# Nanobody swaps against a bacterial C_GCAxxG_C_C family protein

A polar protein surface poses a chemical problem: every charge or backbone group that a binder covers loses water and needs a new partner. Our target, a bacterial C_GCAxxG_C_C family protein, offers such a site, built from helices and loops. All structures and binding outcomes here come from computation, not experiment.

Target: MESRVEQAIERHKRGFNCAQAVACTYCDLAGVSEDVMFRMMEGFGAGMGAMECTCGAVSGAVAVAGMKNSNGRDLANSKGKTYQLSRKITNEFREKNGSTVCKDLKGVETKQVLRSCDGCIADAAELVEKILFTQE

Starting nanobody: QVQLQESGGGLVQAGGSLRLSCAASGSTSSLVAMGWYRQAPGKQRELVAHSFIGGITIYADSVKGRFTISRDNAKNTVYLQMNSLKPEDTAVYYCNARDNGEYSSRKDYWGQGTQVTVSS

The two are predicted to dock like this:
């Protein structure tokens, strides 16, 4: 597919948080309206509000994995496969950046940024494309 | 712009220990991480251990509890203490240093590699 990484960055510049920017960029491929994804992901920004939890860009990527792979509530047998995708995303993100935790990435306590906010969005979007939507 | 010099590889019996060193020189002030990858014959290069700024370390599951990464920031040097070595640890070990830059300008620097061979 043609890369949408720049589209995710542009959404962030328009006021989407990190989770919304990543998830909304791929919502059509995940079978979810953008407005539903936008509203659902809003609470995941800023590491779930206070930077202490998972980076919003990673949460957005994981949300796309769930929407793409889940068989839905009437066939509740897909969580193991969905967890494999989530682990690939989170493990590769951590390998690149050292952490998936918002405050670590932003350097809140260390005063040294591991990865910028736009960098996190770009990395997560690339992982969505590579892991969820690449033909291999 | 960043040069990496590795040392400490060699031949060791199973159960033994080795300590790898990697010193970085050049434009090192922007590095966010230093660590080690390895590549065994016929396999893809894989993470062994990485040390990030802020005291964050990551390890491959296969080496947890046996390998310890440490860093001397004053010398821009990272060390890998490898204990309880197994034949499966036989590989070329590559030092890596990482500069995250802007989102489109991430750069990895690699050493030339040092052979570690663990005999049974």

Numbering is sequential along each chain, not by an antibody scheme. Swapped residues belong to the binder, mostly in its CDR2 and CDR3 binding loops, and their contacts belong to the target. Each design builds on the running best, initially the starting nanobody.

## Aspartate in place of Gly101, leucine in place of Tyr103

In CDR3, Gly101 grazes target Arg115. Tyr103 hydrogen-bonds to Glu6, rests against Ile9, Asp118 and Ala122, and bonds to Arg115 through its backbone. With these swaps, the predicted hold loosens greatly. No reliable pose emerges, perhaps because leucine lacks tyrosine's reach and hydroxyl.

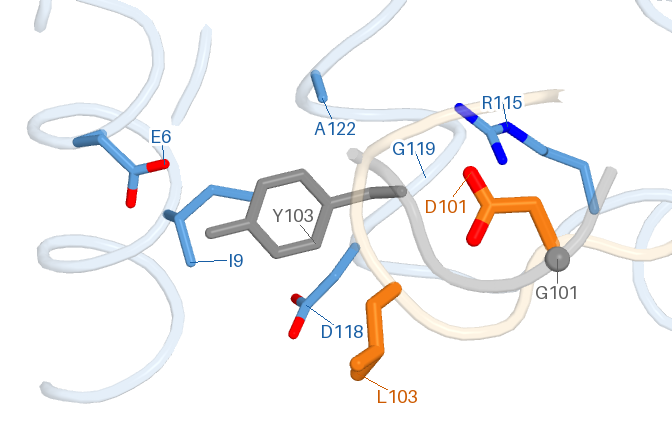
Leu103 and Asp101 overlaid on the earlier pose near target Glu6 and Arg115, with old side chains gray, new ones orange and target residues blue. Throughout, dashed lines are the polar contacts of just the one model drawn; the description keeps to bonds found in a majority of the models.

## Leucine in place of both Ile56 and Arg98

CDR2's Ile56 lies against target Gly98 and Asp104, while CDR3's Arg98 hydrogen-bonds to the backbone of target Glu95 and Lys96. The pair probably impairs binding. Leu56 keeps only Asp104, Leu98 just brushes Lys96, and binder Ile58 loses Glu95. A hydrocarbon side chain cannot donate hydrogen bonds, which may explain the decline.

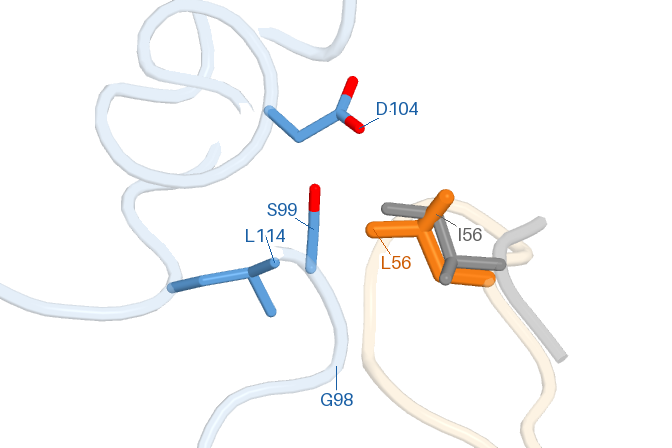
Leu56 near target Gly98 and Asp104.

## Arginine in place of Ile56, lysine in place of Arg98, serine in place of Arg106

Besides the two positions just described, this changes CDR3's Arg106, which forms a salt bridge with target Asp123 and hydrogen-bonds to Asn97 and the Lys96 backbone, despite lying near positive Arg115. Due to these swaps, the modelled interaction is severely undermined. Placement is uncertain, but serine seems too short to span those partners.

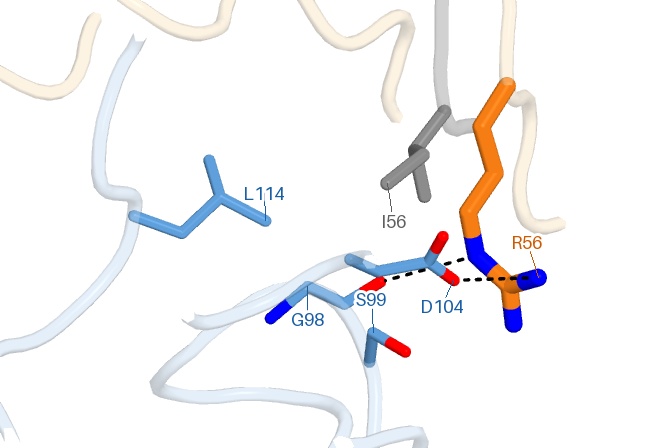
Arg56 near target Gly98 and Asp104.

## Asparagine in place of Gly101, lysine in place of Tyr103

Gly101 skims target Arg115, and Tyr103 covers the patch around Ile9. According to the structural model, these swaps decrease binding. Asn101 gains a backbone hydrogen bond to Arg115, but Lys103 only grazes that residue, and binder Arg106 loses its Asp123 salt bridge. The losses apparently outweigh the gain.

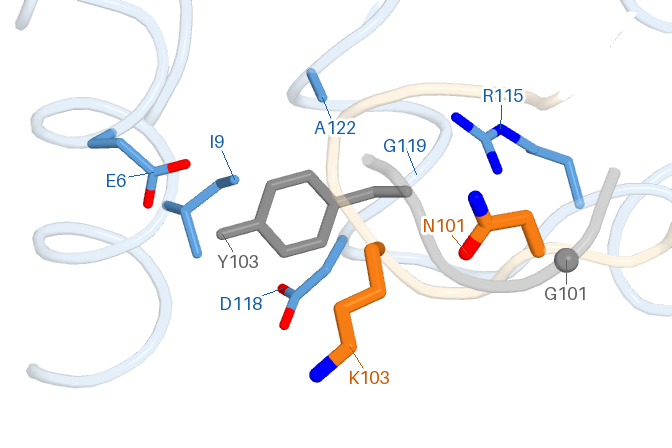
Lys103 and Asn101 near target Glu6, Ile9 and Arg115.

## Isoleucine in place of both Gly54 and Tyr103, phenylalanine in place of Arg106

CDR2's Gly54 lightly touches target Thr110, while Tyr103 and Arg106 bond to Glu6 and Asp123 respectively. This variant is predicted to be a far worse binder than the running best. Its pose is unresolved, possibly because nonpolar replacements leave both acids unpartnered.

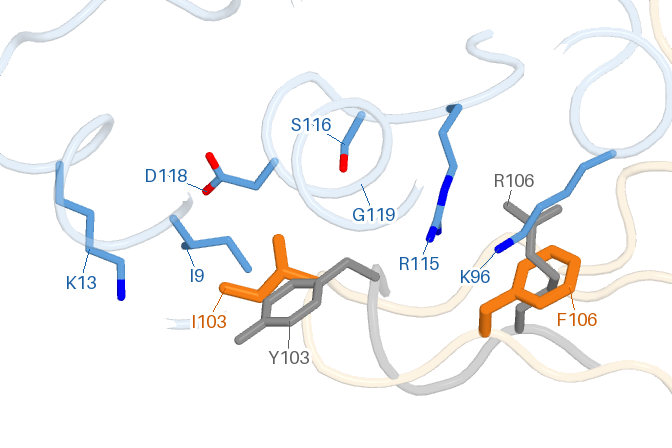
Ile103 and Phe106 near target Ile9, Lys96 and Arg115.

## Glutamine in place of Arg98, lysine in place of Arg106

Both arginines bond to the target backbone at Lys96. With these swaps, the computed hold loosens sharply, and no dependable pose remains. The replacements are polar, but may miss the way arginine's flat guanidinium group donates several hydrogen bonds at once.

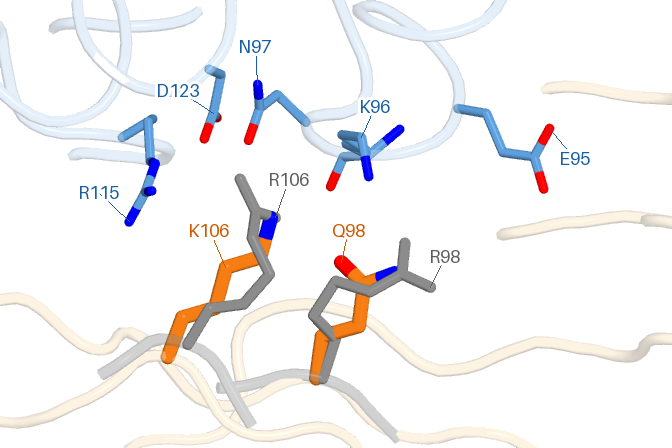
Gln98 and Lys106 overlaid on the earlier pose near target Glu95, Lys96 and Asp123.

## Glycine in place of Ile56, tyrosine in place of Glu102

Ile56 covers target Gly98 and Asp104, while CDR3's Glu102 brushes Arg115. The pair probably impairs binding severely. The model cannot settle on a pose. Glycine removes a packing side chain, though tyrosine's bulk could also contribute.

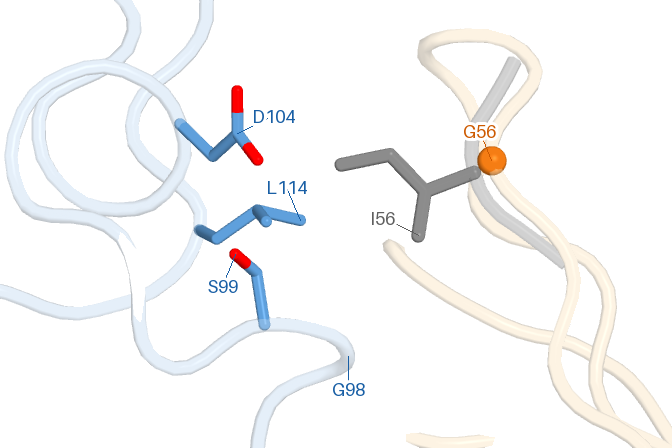
Gly56 overlaid on the earlier pose near target Gly98 and Asp104.

## Valine in place of Ile58, histidine in place of Asn100, proline in place of Gly101

CDR2's Ile58 leans on target Arg94 and Glu95. CDR3's Asn100 hydrogen-bonds to the Leu114 backbone and, through its own backbone, to Arg115, which Gly101 skims. Due to these swaps, the predicted interaction is badly undermined. The pose is doubtful, and proline may distort the loop where it meets Arg115.

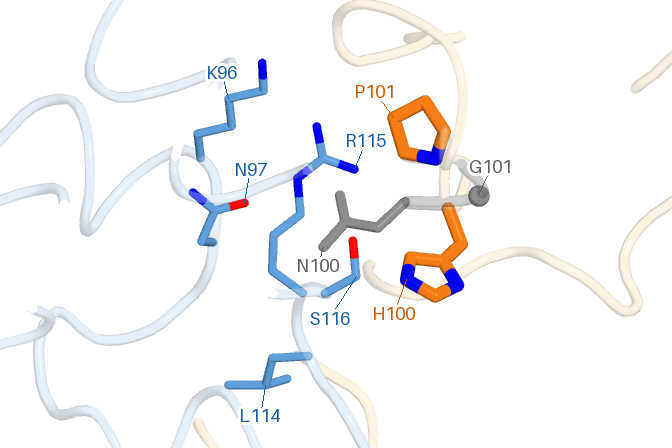
His100 and Pro101 near target Leu114 and Arg115.

## Leucine in place of Phe52, glycine in place of Arg106

CDR2's Phe52 lies across target Lys96, Asn97, Gly98 and Leu114, and Arg106 bridges to Asp123. According to the structural model, these swaps greatly decrease binding. No convincing complex forms, plausibly because a broad ring and a polar network disappear together.

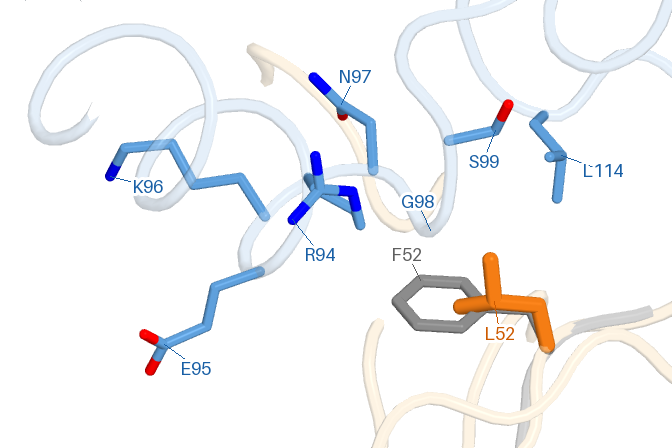
Leu52 overlaid on the earlier pose near target Asn97, Gly98 and Leu114.

## Tyrosine in place of Phe52, leucine in place of Ile53

Phe52 and its neighbour Ile53 share target Leu114, and Ile53 also meets Gln112. The variant is expected to bind far worse than the running best. There is no trustworthy pose, and the contacts do not explain why such conservative swaps cost so much.

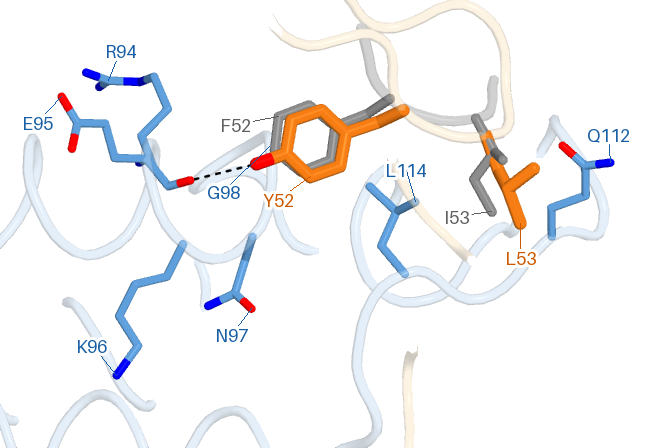
Tyr52 and Leu53 near target Gly98, Gln112 and Leu114.

## Arginine in place of Ile53, tyrosine in place of Gly54, proline in place of Arg106

The old residues touch target Leu114, Thr110 and Asp123 respectively. With these swaps, the modelled hold loosens drastically, leaving the pose undefined. Proline cannot form the salt bridge, and added bulk may crowd CDR2.

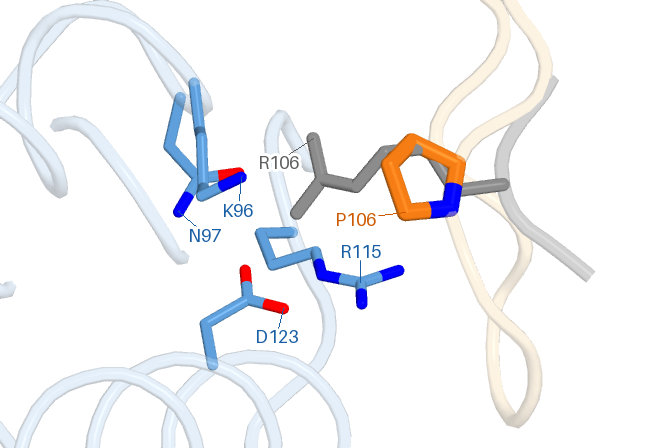
Pro106 overlaid on the earlier pose near target Asn97 and Asp123.

## Tyrosine in place of Ile56, lysine in place of Arg106

Ile56 sits against target Gly98, and Arg106 links Lys96, Asn97 and Asp123. The pair probably impairs binding greatly, and placement is again unreliable. Charge alone may not suffice at 106, although the tyrosine confounds that reading.

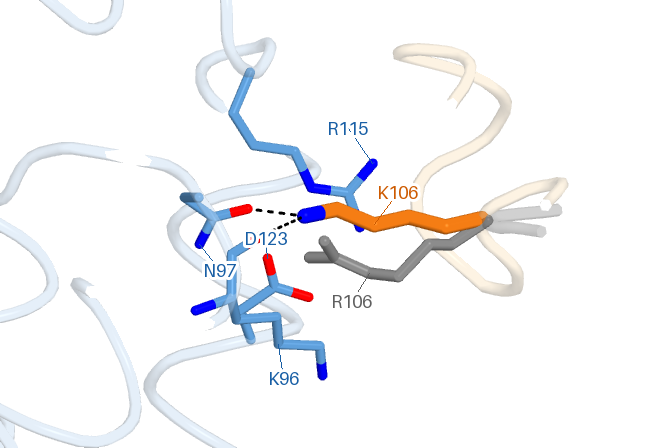
Lys106 near target Lys96, Asn97 and Asp123.

## Serine in place of Phe52, alanine in place of Gly54, tyrosine in place of Arg106

Phe52 and Arg106 both contact target Asn97, while Gly54 grazes Thr110. Due to these swaps, the computed interaction is deeply undermined. No pose stands out, and lost packing and lost charge are both plausible causes.

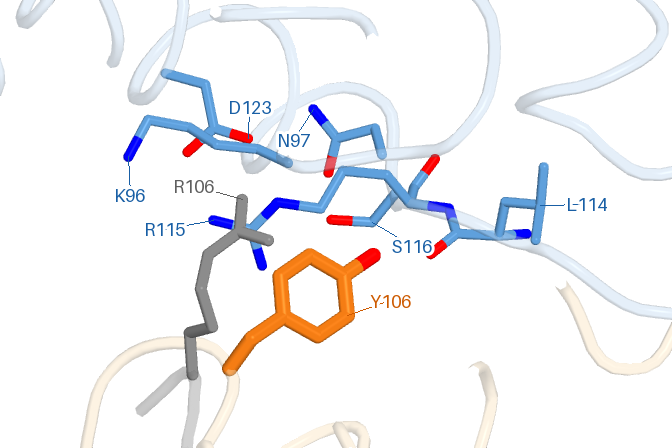
Tyr106 overlaid on the earlier pose near target Asn97 and Asp123.

## Tyrosine in place of Gly54, aspartate in place of Asn100, glycine in place of Tyr103

Gly54 borders target Thr110, Asn100 bonds to the Leu114 backbone, and Tyr103 reaches Glu6. According to the structural model, these swaps sharply decrease binding. Without a credible pose, chemistry can only suggest causes: aspartate lacks asparagine's hydrogen-bond donor, and glycine may slacken the loop.

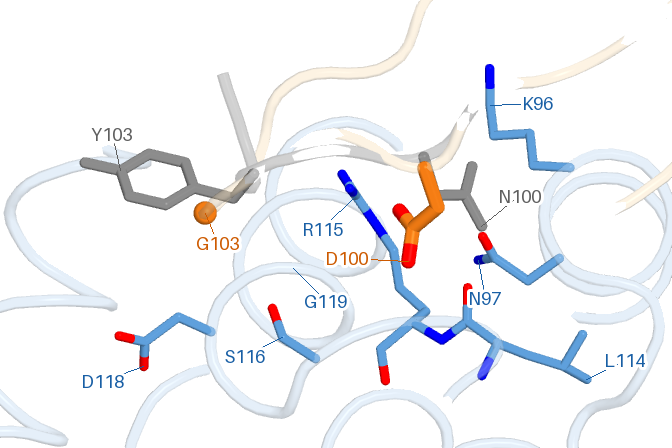
Gly103 and Asp100 near target Leu114, Arg115 and Asp118.

## Leucine in place of Ile58, arginine in place of Ser104

Ile58 rests on target Arg94 and Glu95, while CDR3's Ser104 has no lasting contact. This variant is predicted to be a better binder than the running best, and both swaps carry forward.

Leu58 adds target Gly98 to its contacts, and Arg104 forms a salt bridge with Glu6, which binder Tyr103 no longer hydrogen-bonds. Binder Glu102 gains a bond to Ser116 but approaches negative Asp118. Wider packing and a charged partner for Glu6 could each help.

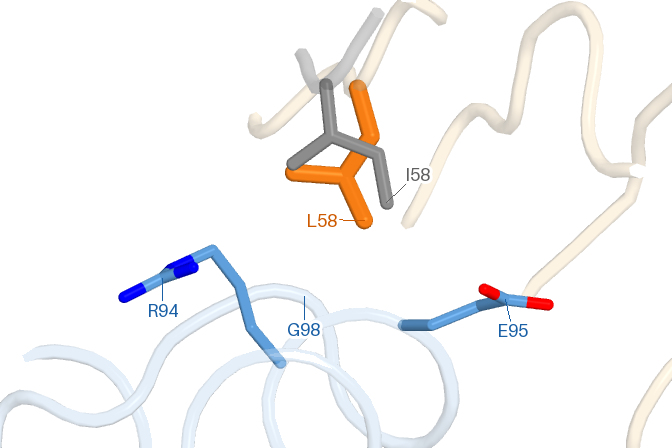
Leu58 near target Arg94, Glu95 and Gly98.

## Glutamine in place of Ile53, arginine in place of Glu102, threonine in place of Ser105

Ile53 touches target Gln112 and Leu114. Glu102 now bonds to Arg115 and Ser116 beside Asp118, and CDR3's Ser105 has no steady partner. With these swaps, the predicted hold tightens, and all three carry forward.

Gln53 keeps Gln112 and hydrogen-bonds to the Val113 backbone. Thr105 bonds to Arg115 through its backbone, while Arg102 makes no stable contact. Elsewhere in the binder, Asn100 gains bonds to target Asn97, Leu114 and Arg115, Gly101 loses one to Arg115, and Tyr103 leaves Glu6 and Ile9. New hydrogen bonds and relief of repulsion near Asp118 may share the credit.

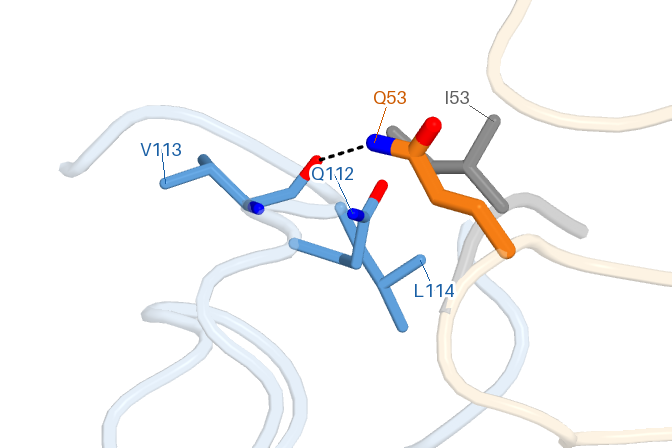
Gln53 near target Gln112, Val113 and Leu114.

## What this target wants from a binder

The best design overall carries Gln53, Leu58, Arg102, Arg104 and Thr105. It is predicted to bind far better than the start, with moderate confidence in its interface.

Final nanobody: QVQLQESGGGLVQAGGSLRLSCAASGSTSSLVAMGWYRQAPGKQRELVAHSFQGGITLYADSVKGRFTISRDNAKNTVYLQMNSLKPEDTAVYYCNARDNGRYRTRKDYWGQGTQVTVSS

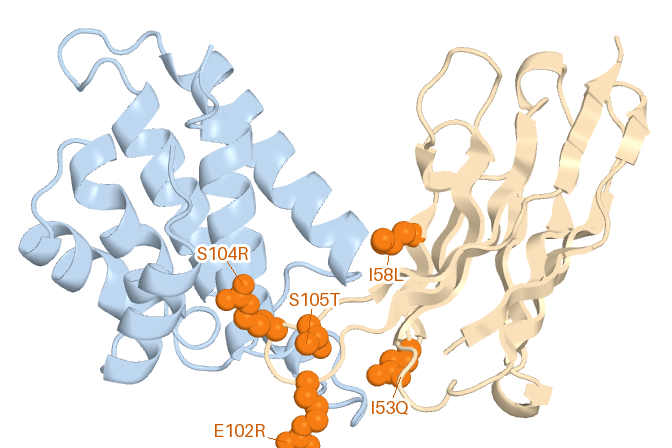
The final complex, with the target pale blue, the binder pale orange and changed side chains as orange spheres.

The predictions favor nonpolar side chains at binder Phe52, Ile56 and Leu58, clustered around target Gly98. Framework Tyr37 and Leu47, never varied, hold target Glu95. Exposed target backbone appears to want hydrogen-bond donors: binder Gln53, Arg98, Asn100 and Arg106. Target Glu6 and Asp123 are matched by binder Arg104 and Arg106.

The predictions disfavor replacing binder Phe52, Ile56, Arg98, Asn100 or Arg106, even conservatively, and enlarging Gly54 or Gly101. They also favor keeping Tyr103, although its final contacts run through its backbone. Because swaps always come in groups, each of these preferences is an inference.